The starting design is an 86-residue minibinder that lays two helices against its target, an acyl carrier protein from Bacillota. Structures and binding effects alike are computed here, not measured.

Target sequence: MEIKEKLLTLFKEILGMDDISETSNIFDMGGSSLTIYKISEQAKERYGLKVNPIDIMTYPTLEKLCLFLEEGTKQKSDDDNITARKNLRNRRRREGV

Starting design: SQEEEEEAIIRLIRMAIRDLQREAEQPPGSNIEEIIELRVDLMLSILEYVDENPPYSPRFLRRVAKLFAIFIRLVLRIMREHRRRQ

Predicted starting complex, target first:
């Protein structure tokens, strides 16, 4: 199951809506701080996805969040993908994005 | 940028505080203790993120500490009101 399908399932369940697109902003759909936390926790518990609430706050659509996570998983490493996402954030900070 | 990430973190903390304030203004629900616990867990996850992703400016860290203190006072107020009612 792709990361996008996993996150879409969580978005639909936690927001209580079936009509969510990849470009829908979760805050426009009625999401709250607790919504962000629940998505983060369920992603970890159900799918082993390490998605922290700050990432969701920064990339609040499925499309953007999936792109961010896919960039973090492209590195070949025996480590989990925490280090790769940390390096991506550091590059983002330097480039002002 | 670091500055933009710091602002995003502050916005999330402020949102969490505002959301809890709104819930405390509603008539008492059956699960206020669970709501508080979930909000505490969110705040702890934010602090864990900050601890794991240095560096951050000293001004940002002071702002986070102040907001955390505000959050604690809010939780204590809600808990006192809950006990007075039952």
């Amino acid at each position: 199951m792709e990361i996008k399908e996993k996150l879409l399932t969580l978005f639909k369940e936690i927001l209580g809506m079936d009509d969510i697109s990849e470009t829908s902003n979760i805050f426009d759909m009625g999401g709250s701080s607790l919504t962000i936390y629940k998505i983060s926790e369920q992603a970890k518990e159900r799918y082993g996805l390490k998605v922290n609430p700050i990432d969701i706050m920064t990339y609040p659509t499925l499309e953007k969040l999936c792109l961010f996570l896919e960039e973090g998983t492209k590195q070949k490493s025996d480590d989990d993908n925490i280090t790769a996402r940390k390096n991506l954030r550091n590059r983002r900070r330097r480039e002002g994005v | 940028s670091q500055e933009e990430e710091e602002e995003a973190i502050i916005r999330l903390i402020r949102m969490a505080i505002r959301d809890l304030q709104r819930e405390a203004e509603q008539p008492p629900g059956s699960n206020i203790e669970e709501i508080i616990e979930l909000r505490v867990d969110l705040m702890l996850s934010i602090l864990e993120y900050v601890d794991e992703n240095p560096p951050y400016s000293p001004r940002f860290l002071r702002r986070v500490a102040k907001l955390f203190a505000i959050f604690i006072r809010l939780v204590l107020r809600i808990m006192r009101e809950h006990r007075r009612r039952q």

On the binder's first helix, Ile9, Leu12 and Met15 cover a largely hydrophobic patch formed by target Phe27, Pro53, Ile54 and Met57. Asp19 hydrogen-bonds to target Ser33, and Glu5 forms a salt bridge with target Arg93. On the second helix, Leu42 sits against target Ser33, Tyr37 and Pro53, while Tyr49 meets target Asn52, Ile54 and Arg89. Each mutant is compared with the reference, the best design so far, which is initially this one.

Here Met15Tyr, Leu42Trp and Glu52Arg are examined together. Predicted binding is greatly diminished, and no reliable pose emerges. Two aromatic rings may be too bulky for the sites Met15 and Leu42 occupied, though the reversed charge at position 52, whose backbone bonded to target Lys86, could also contribute.

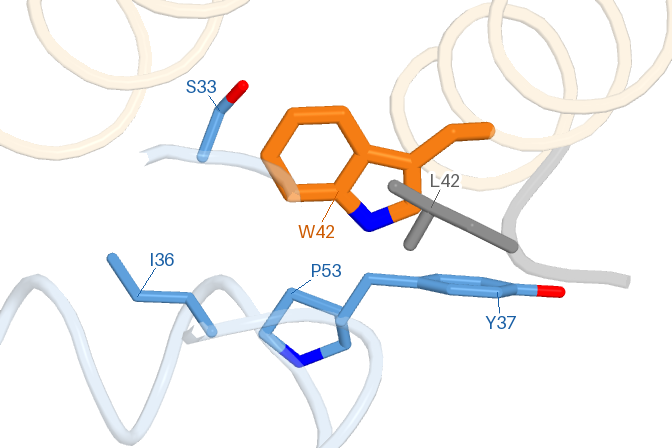
Leu42Trp beside target Ser33, Ile36, Tyr37 and Pro53, with the old side chain gray, the new one orange and target residues blue. The close-ups each come from a single predicted structure, whose polar contacts are dashed; the text follows the consensus of the predictions, so the two can differ.

For the Glu5Arg and Asp19Thr mutant, predicted affinity falls. Its placement is uncertain, but arginine would put like charge opposite target Arg93, and threonine lacks the carboxylate that bonded to target Ser33. Either could be responsible.

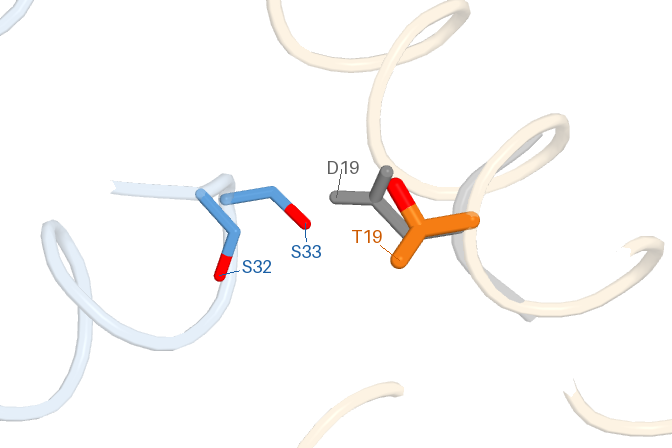
Asp19Thr near target Ser32 and Ser33, with the mutant overlaid on the reference pose.

Modeled next are Ala16Lys and Leu42His, which appear to impair binding severely. No dependable pose results. Ala16 only grazed target Ser33, so a long lysine may crowd that spot, while histidine brings a polar ring to the site leucine filled.

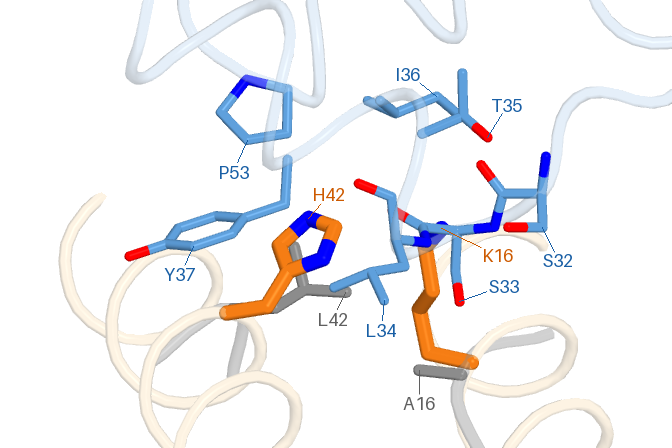
Leu42His and Ala16Lys near target Ser33, Tyr37 and Pro53, overlaid on the reference pose.

With Gln2Trp and Leu42Val, the mutant is predicted to be a weaker binder. It cannot be placed with confidence. Valine is hydrophobic but shorter, and may fail to span target Ser33, Tyr37 and Pro53; tryptophan might also disturb the contact Gln2 made with target Arg93.

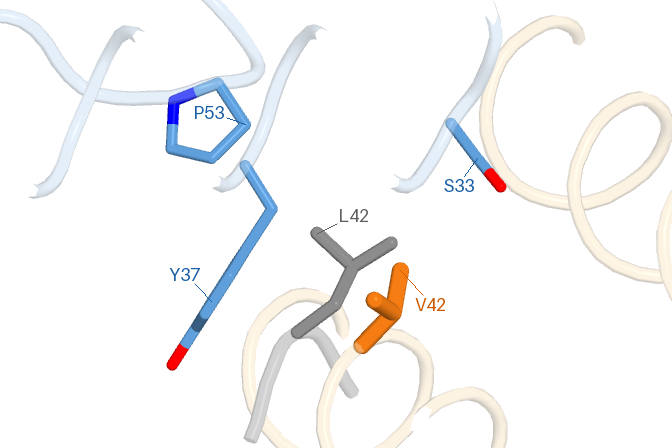
Leu42Val with target Ser33, Tyr37 and Pro53.

Glu5Gln, Arg39Gln and Leu42Asp together make predicted binding weaker, again without a trustworthy pose. Arg39 only brushed the target, so the likelier costs are neutralizing the salt-bridging Glu5 and putting a charge in leucine's place.

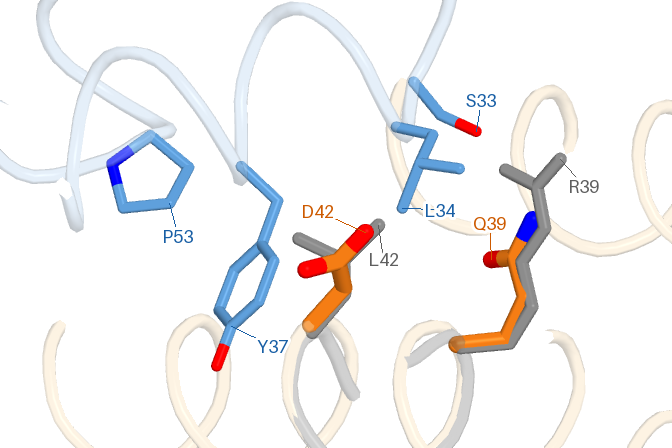
Leu42Asp and Arg39Gln near target Ser33, Leu34, Tyr37 and Pro53, overlaid on the reference pose.

Here the substitutions are Ser1Trp, Glu4Asn and Pro54Glu. Predicted binding is essentially unaffected, and the reference stays. None of the new residues keeps a steady contact. Ser1's packing on target Gly96 goes, as do the hydrogen bonds from binder Asn53 and Tyr56 to target Arg93, suggesting that these peripheral contacts count for little.

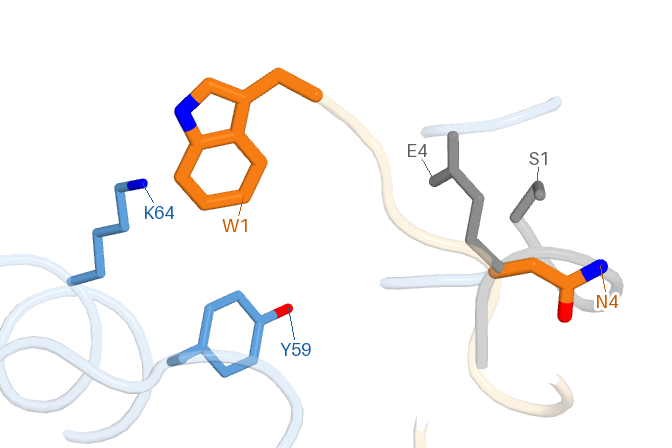
Ser1Trp and Glu4Asn with target Tyr59 and Lys64, the old binder superimposed on the new pose.

For the Ser45Met and Ser57Leu mutant, predicted affinity rises, and it becomes the reference. Ser45 scarcely reached target Tyr37 and Pro53, whereas methionine packs against target Pro53 and Ile54. Binder position 57 has no steady contact either way, so filling a hydrophobic gap at 45 is the likelier cause, though it is not tested alone. The gain comes despite losing Glu5's salt bridge and Tyr49's contacts with target Arg89.

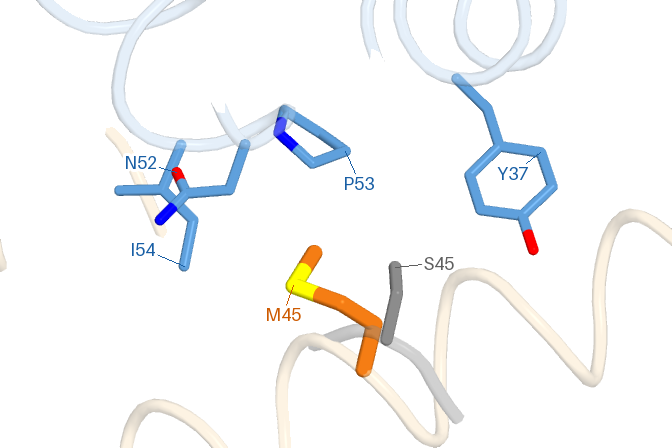
Ser45Met among target Tyr37, Asn52, Pro53 and Ile54.

Asp19Leu, modeled on its own, appears to impair binding drastically. No convincing pose remains. Aspartate hydrogen-bonded to both the backbone and the side chain of target Ser33, which leucine cannot do. Together with the earlier threonine mutant, this suggests that the carboxylate anchors the binder.

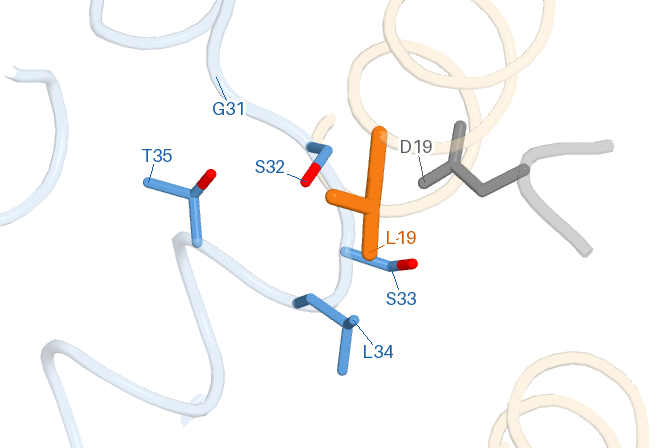
Asp19Leu beside target Gly31 through Thr35, overlaid on the reference pose.

The Glu23Ile mutant is expected to be a weaker binder than the reference. Glu23 made only glancing contact with target Leu34, and isoleucine makes no steady contact. Elsewhere, Arg11 gains target Phe27 and Tyr49 loses target Asn52. These small shifts do not clearly explain the result.

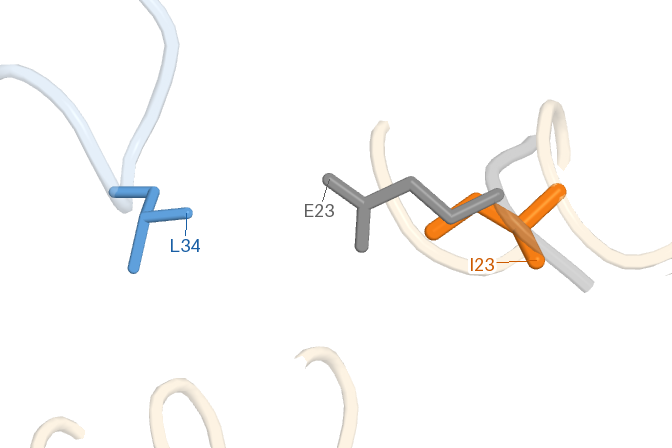
Glu23Ile near target Leu34.

Asp41Ser with Leu42Arg makes predicted binding far weaker. The pose is unresolved. Serine offers less surface to target Tyr37 than aspartate did, and arginine forces a long, charged side chain into leucine's site. Leu42 is never changed alone, but bulkier, smaller and charged replacements all accompany losses, which points to a close fit.

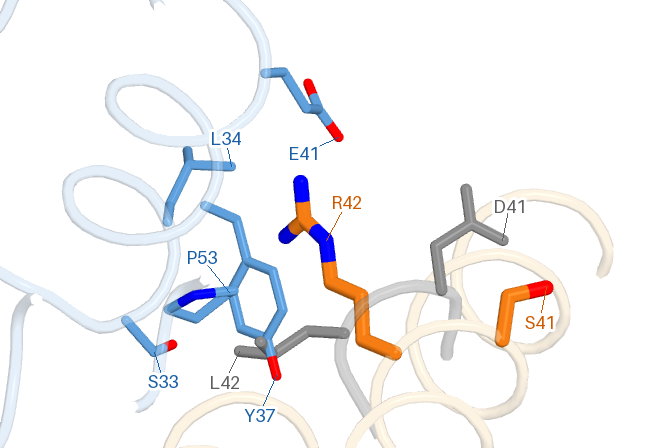
Leu42Arg and Asp41Ser with target Ser33, Leu34, Tyr37, Glu41 and Pro53.

Here Tyr49Phe is examined. Predicted binding is enhanced, and the substitution is carried forward. The ring keeps its contacts with target Asn52 and Ile54 and again packs against target Arg89. Binder Leu38, Asp41 and Met45 also gain contacts with target Tyr37. The hydroxyl had already lost its bond to Arg89, so removing it may spare the cost of burying an unpaired polar group.

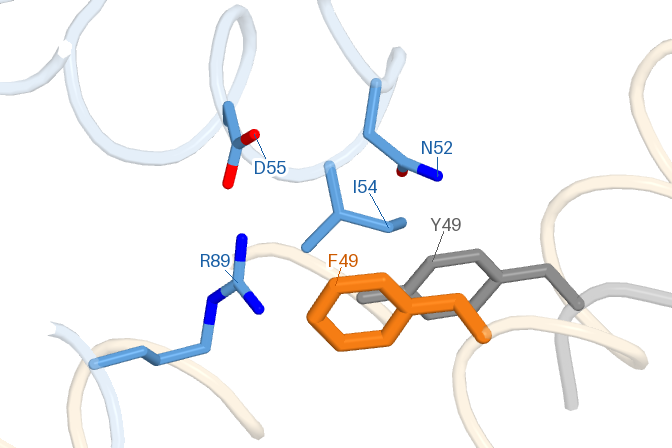
Tyr49Phe with target Asn52, Ile54, Asp55 and Arg89.

For the Gln2His and Glu5Leu mutant, predicted affinity falls. In the reference, Gln2 packs on target Arg93, and Glu5's salt bridge to it, which comes and goes between models, is present. Histidine holds no steady contact, and leucine merely skims target Ile54. Releasing Arg93 may explain the loss, although binder Leu38 and Asp41 also lose contacts with target Tyr37.

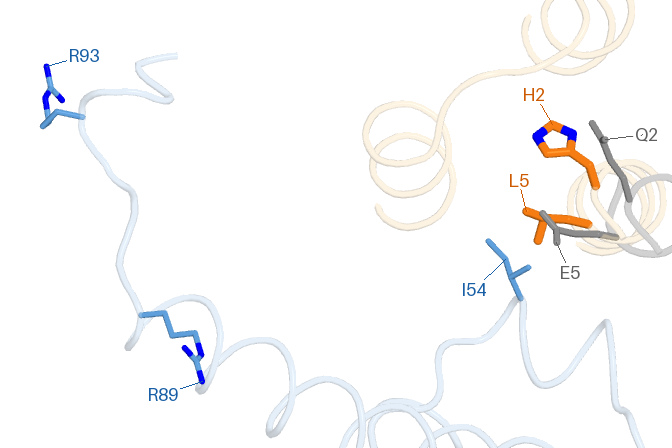
Glu5Leu and Gln2His near target Ile54, Arg89 and Arg93.

Modeled in this case are Ala8Gln and Asp41Arg, which appear to enhance binding; both join the reference. Gln8 keeps alanine's contact with target Met57 but not with Thr58. Arg41 still packs on target Tyr37, without aspartate's hydrogen bond. Arginine can lie favorably along an aromatic ring, but the contacts neither explain the gain nor show which substitution provides it.

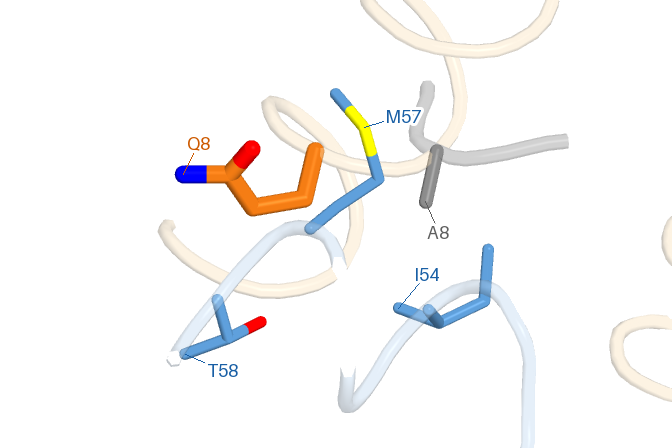
Ala8Gln beside target Ile54, Met57 and Thr58.

With Glu4Lys, Glu5Gly and Met15Ala, the mutant is predicted to be a weaker binder. Met15 packed against target Phe27, Ser33 and Met57, while alanine hardly reaches even Ser33. That lost packing is the most visible cost, as positions 4 and 5 make little contact here before or after. Glycine may also loosen the first helix.

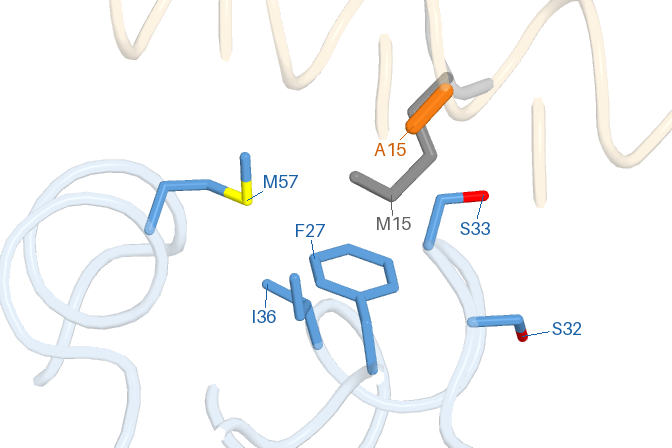
Met15Ala with target Phe27, Ser32, Ser33, Ile36 and Met57.

Leu38Gln makes predicted binding about the same, so the reference is unchanged. Glutamine packs on target Leu34 and Tyr37 just as leucine did, suggesting that this position accepts a polar side chain of similar length.

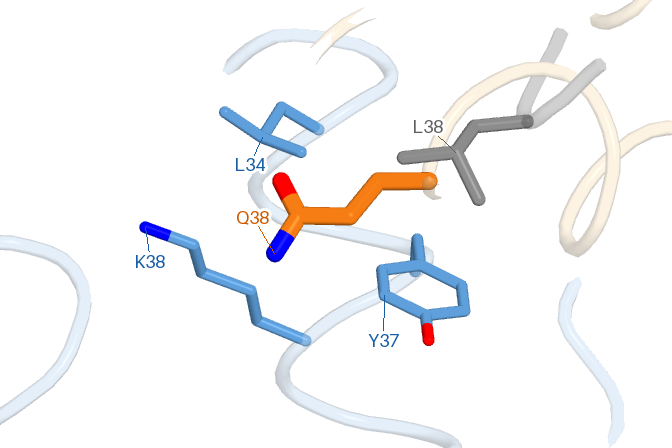
Leu38Gln with target Leu34, Tyr37 and Lys38.

Here Glu4Leu, Leu38Gln and Arg39Leu are examined together. Predicted binding is enhanced, and all three are kept. Leu39 gives up arginine's hydrogen bond to target Ser33 and packs against both Ser33 and Leu34. Binder Ile35 also reaches target Leu34, Gln38 retains only Tyr37, and Ser1 gains a backbone hydrogen bond to target Val97. Because Leu38Gln was neutral alone and position 4 has no steady contact, hydrophobic cover of Leu34 around Leu39 is a plausible, though unisolated, source of the gain.

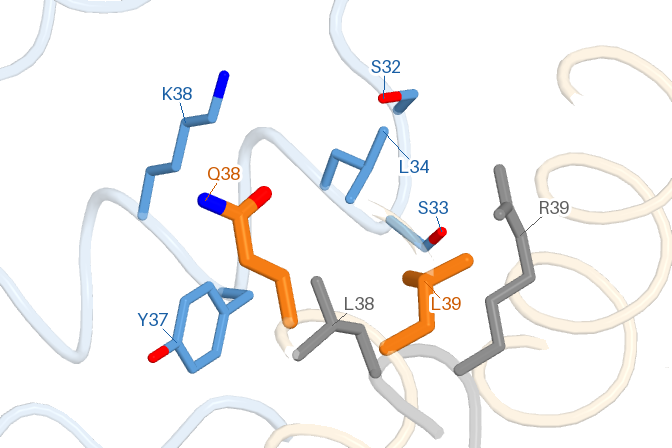
Leu38Gln and Arg39Leu beside target Ser32, Ser33, Leu34, Tyr37 and Lys38.

This last mutant is the best design overall, with a confidently modeled interface and predicted binding far stronger than at the start. It carries Glu4Leu, Ala8Gln, Leu38Gln, Arg39Leu, Asp41Arg, Ser45Met, Tyr49Phe and Ser57Leu.

Final design: SQELEEEQIIRLIRMAIRDLQREAEQPPGSNIEEIIEQLVRLMLMILEFVDENPPYLPRFLRRVAKLFAIFIRLVLRIMREHRRRQ

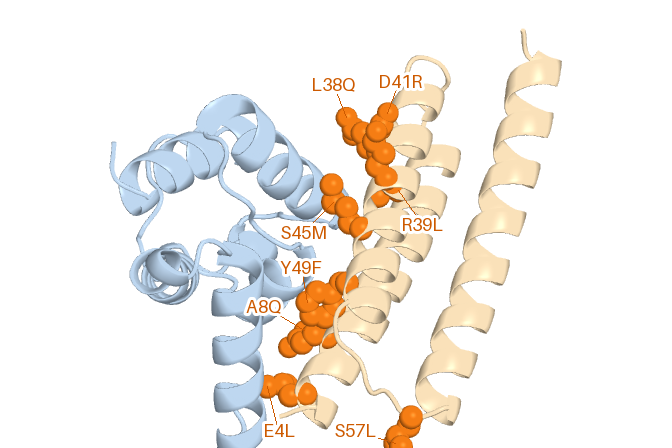
The final complex, with the target pale blue, the binder pale orange and side chains that differ from the start as orange spheres.

For this target, the predictions favor a well-fitted hydrophobic face held by a precise polar anchor. The anchor is binder Asp19, hydrogen-bonded to target Ser33. Beside it, Met15 supplies a long, flexible side chain for target Phe27 and Met57, and Leu42 a medium aliphatic one for target Tyr37 and Pro53. The best designs extend this face with methionine at 45 near target Pro53, phenylalanine at 49 against target Ile54 and Arg89, and leucine at 39 over target Leu34. Ile9 and Leu12 also pack here but are never varied. Along target Tyr37, glutamine at 38 and arginine at 41 are accommodated.

The predictions argue against replacing Asp19, resizing Met15 or Leu42, or making position 42 polar or charged, although only Asp19 among these is tested alone. Glu5, facing target Arg93, and Glu23 are also best kept, for less clear reasons.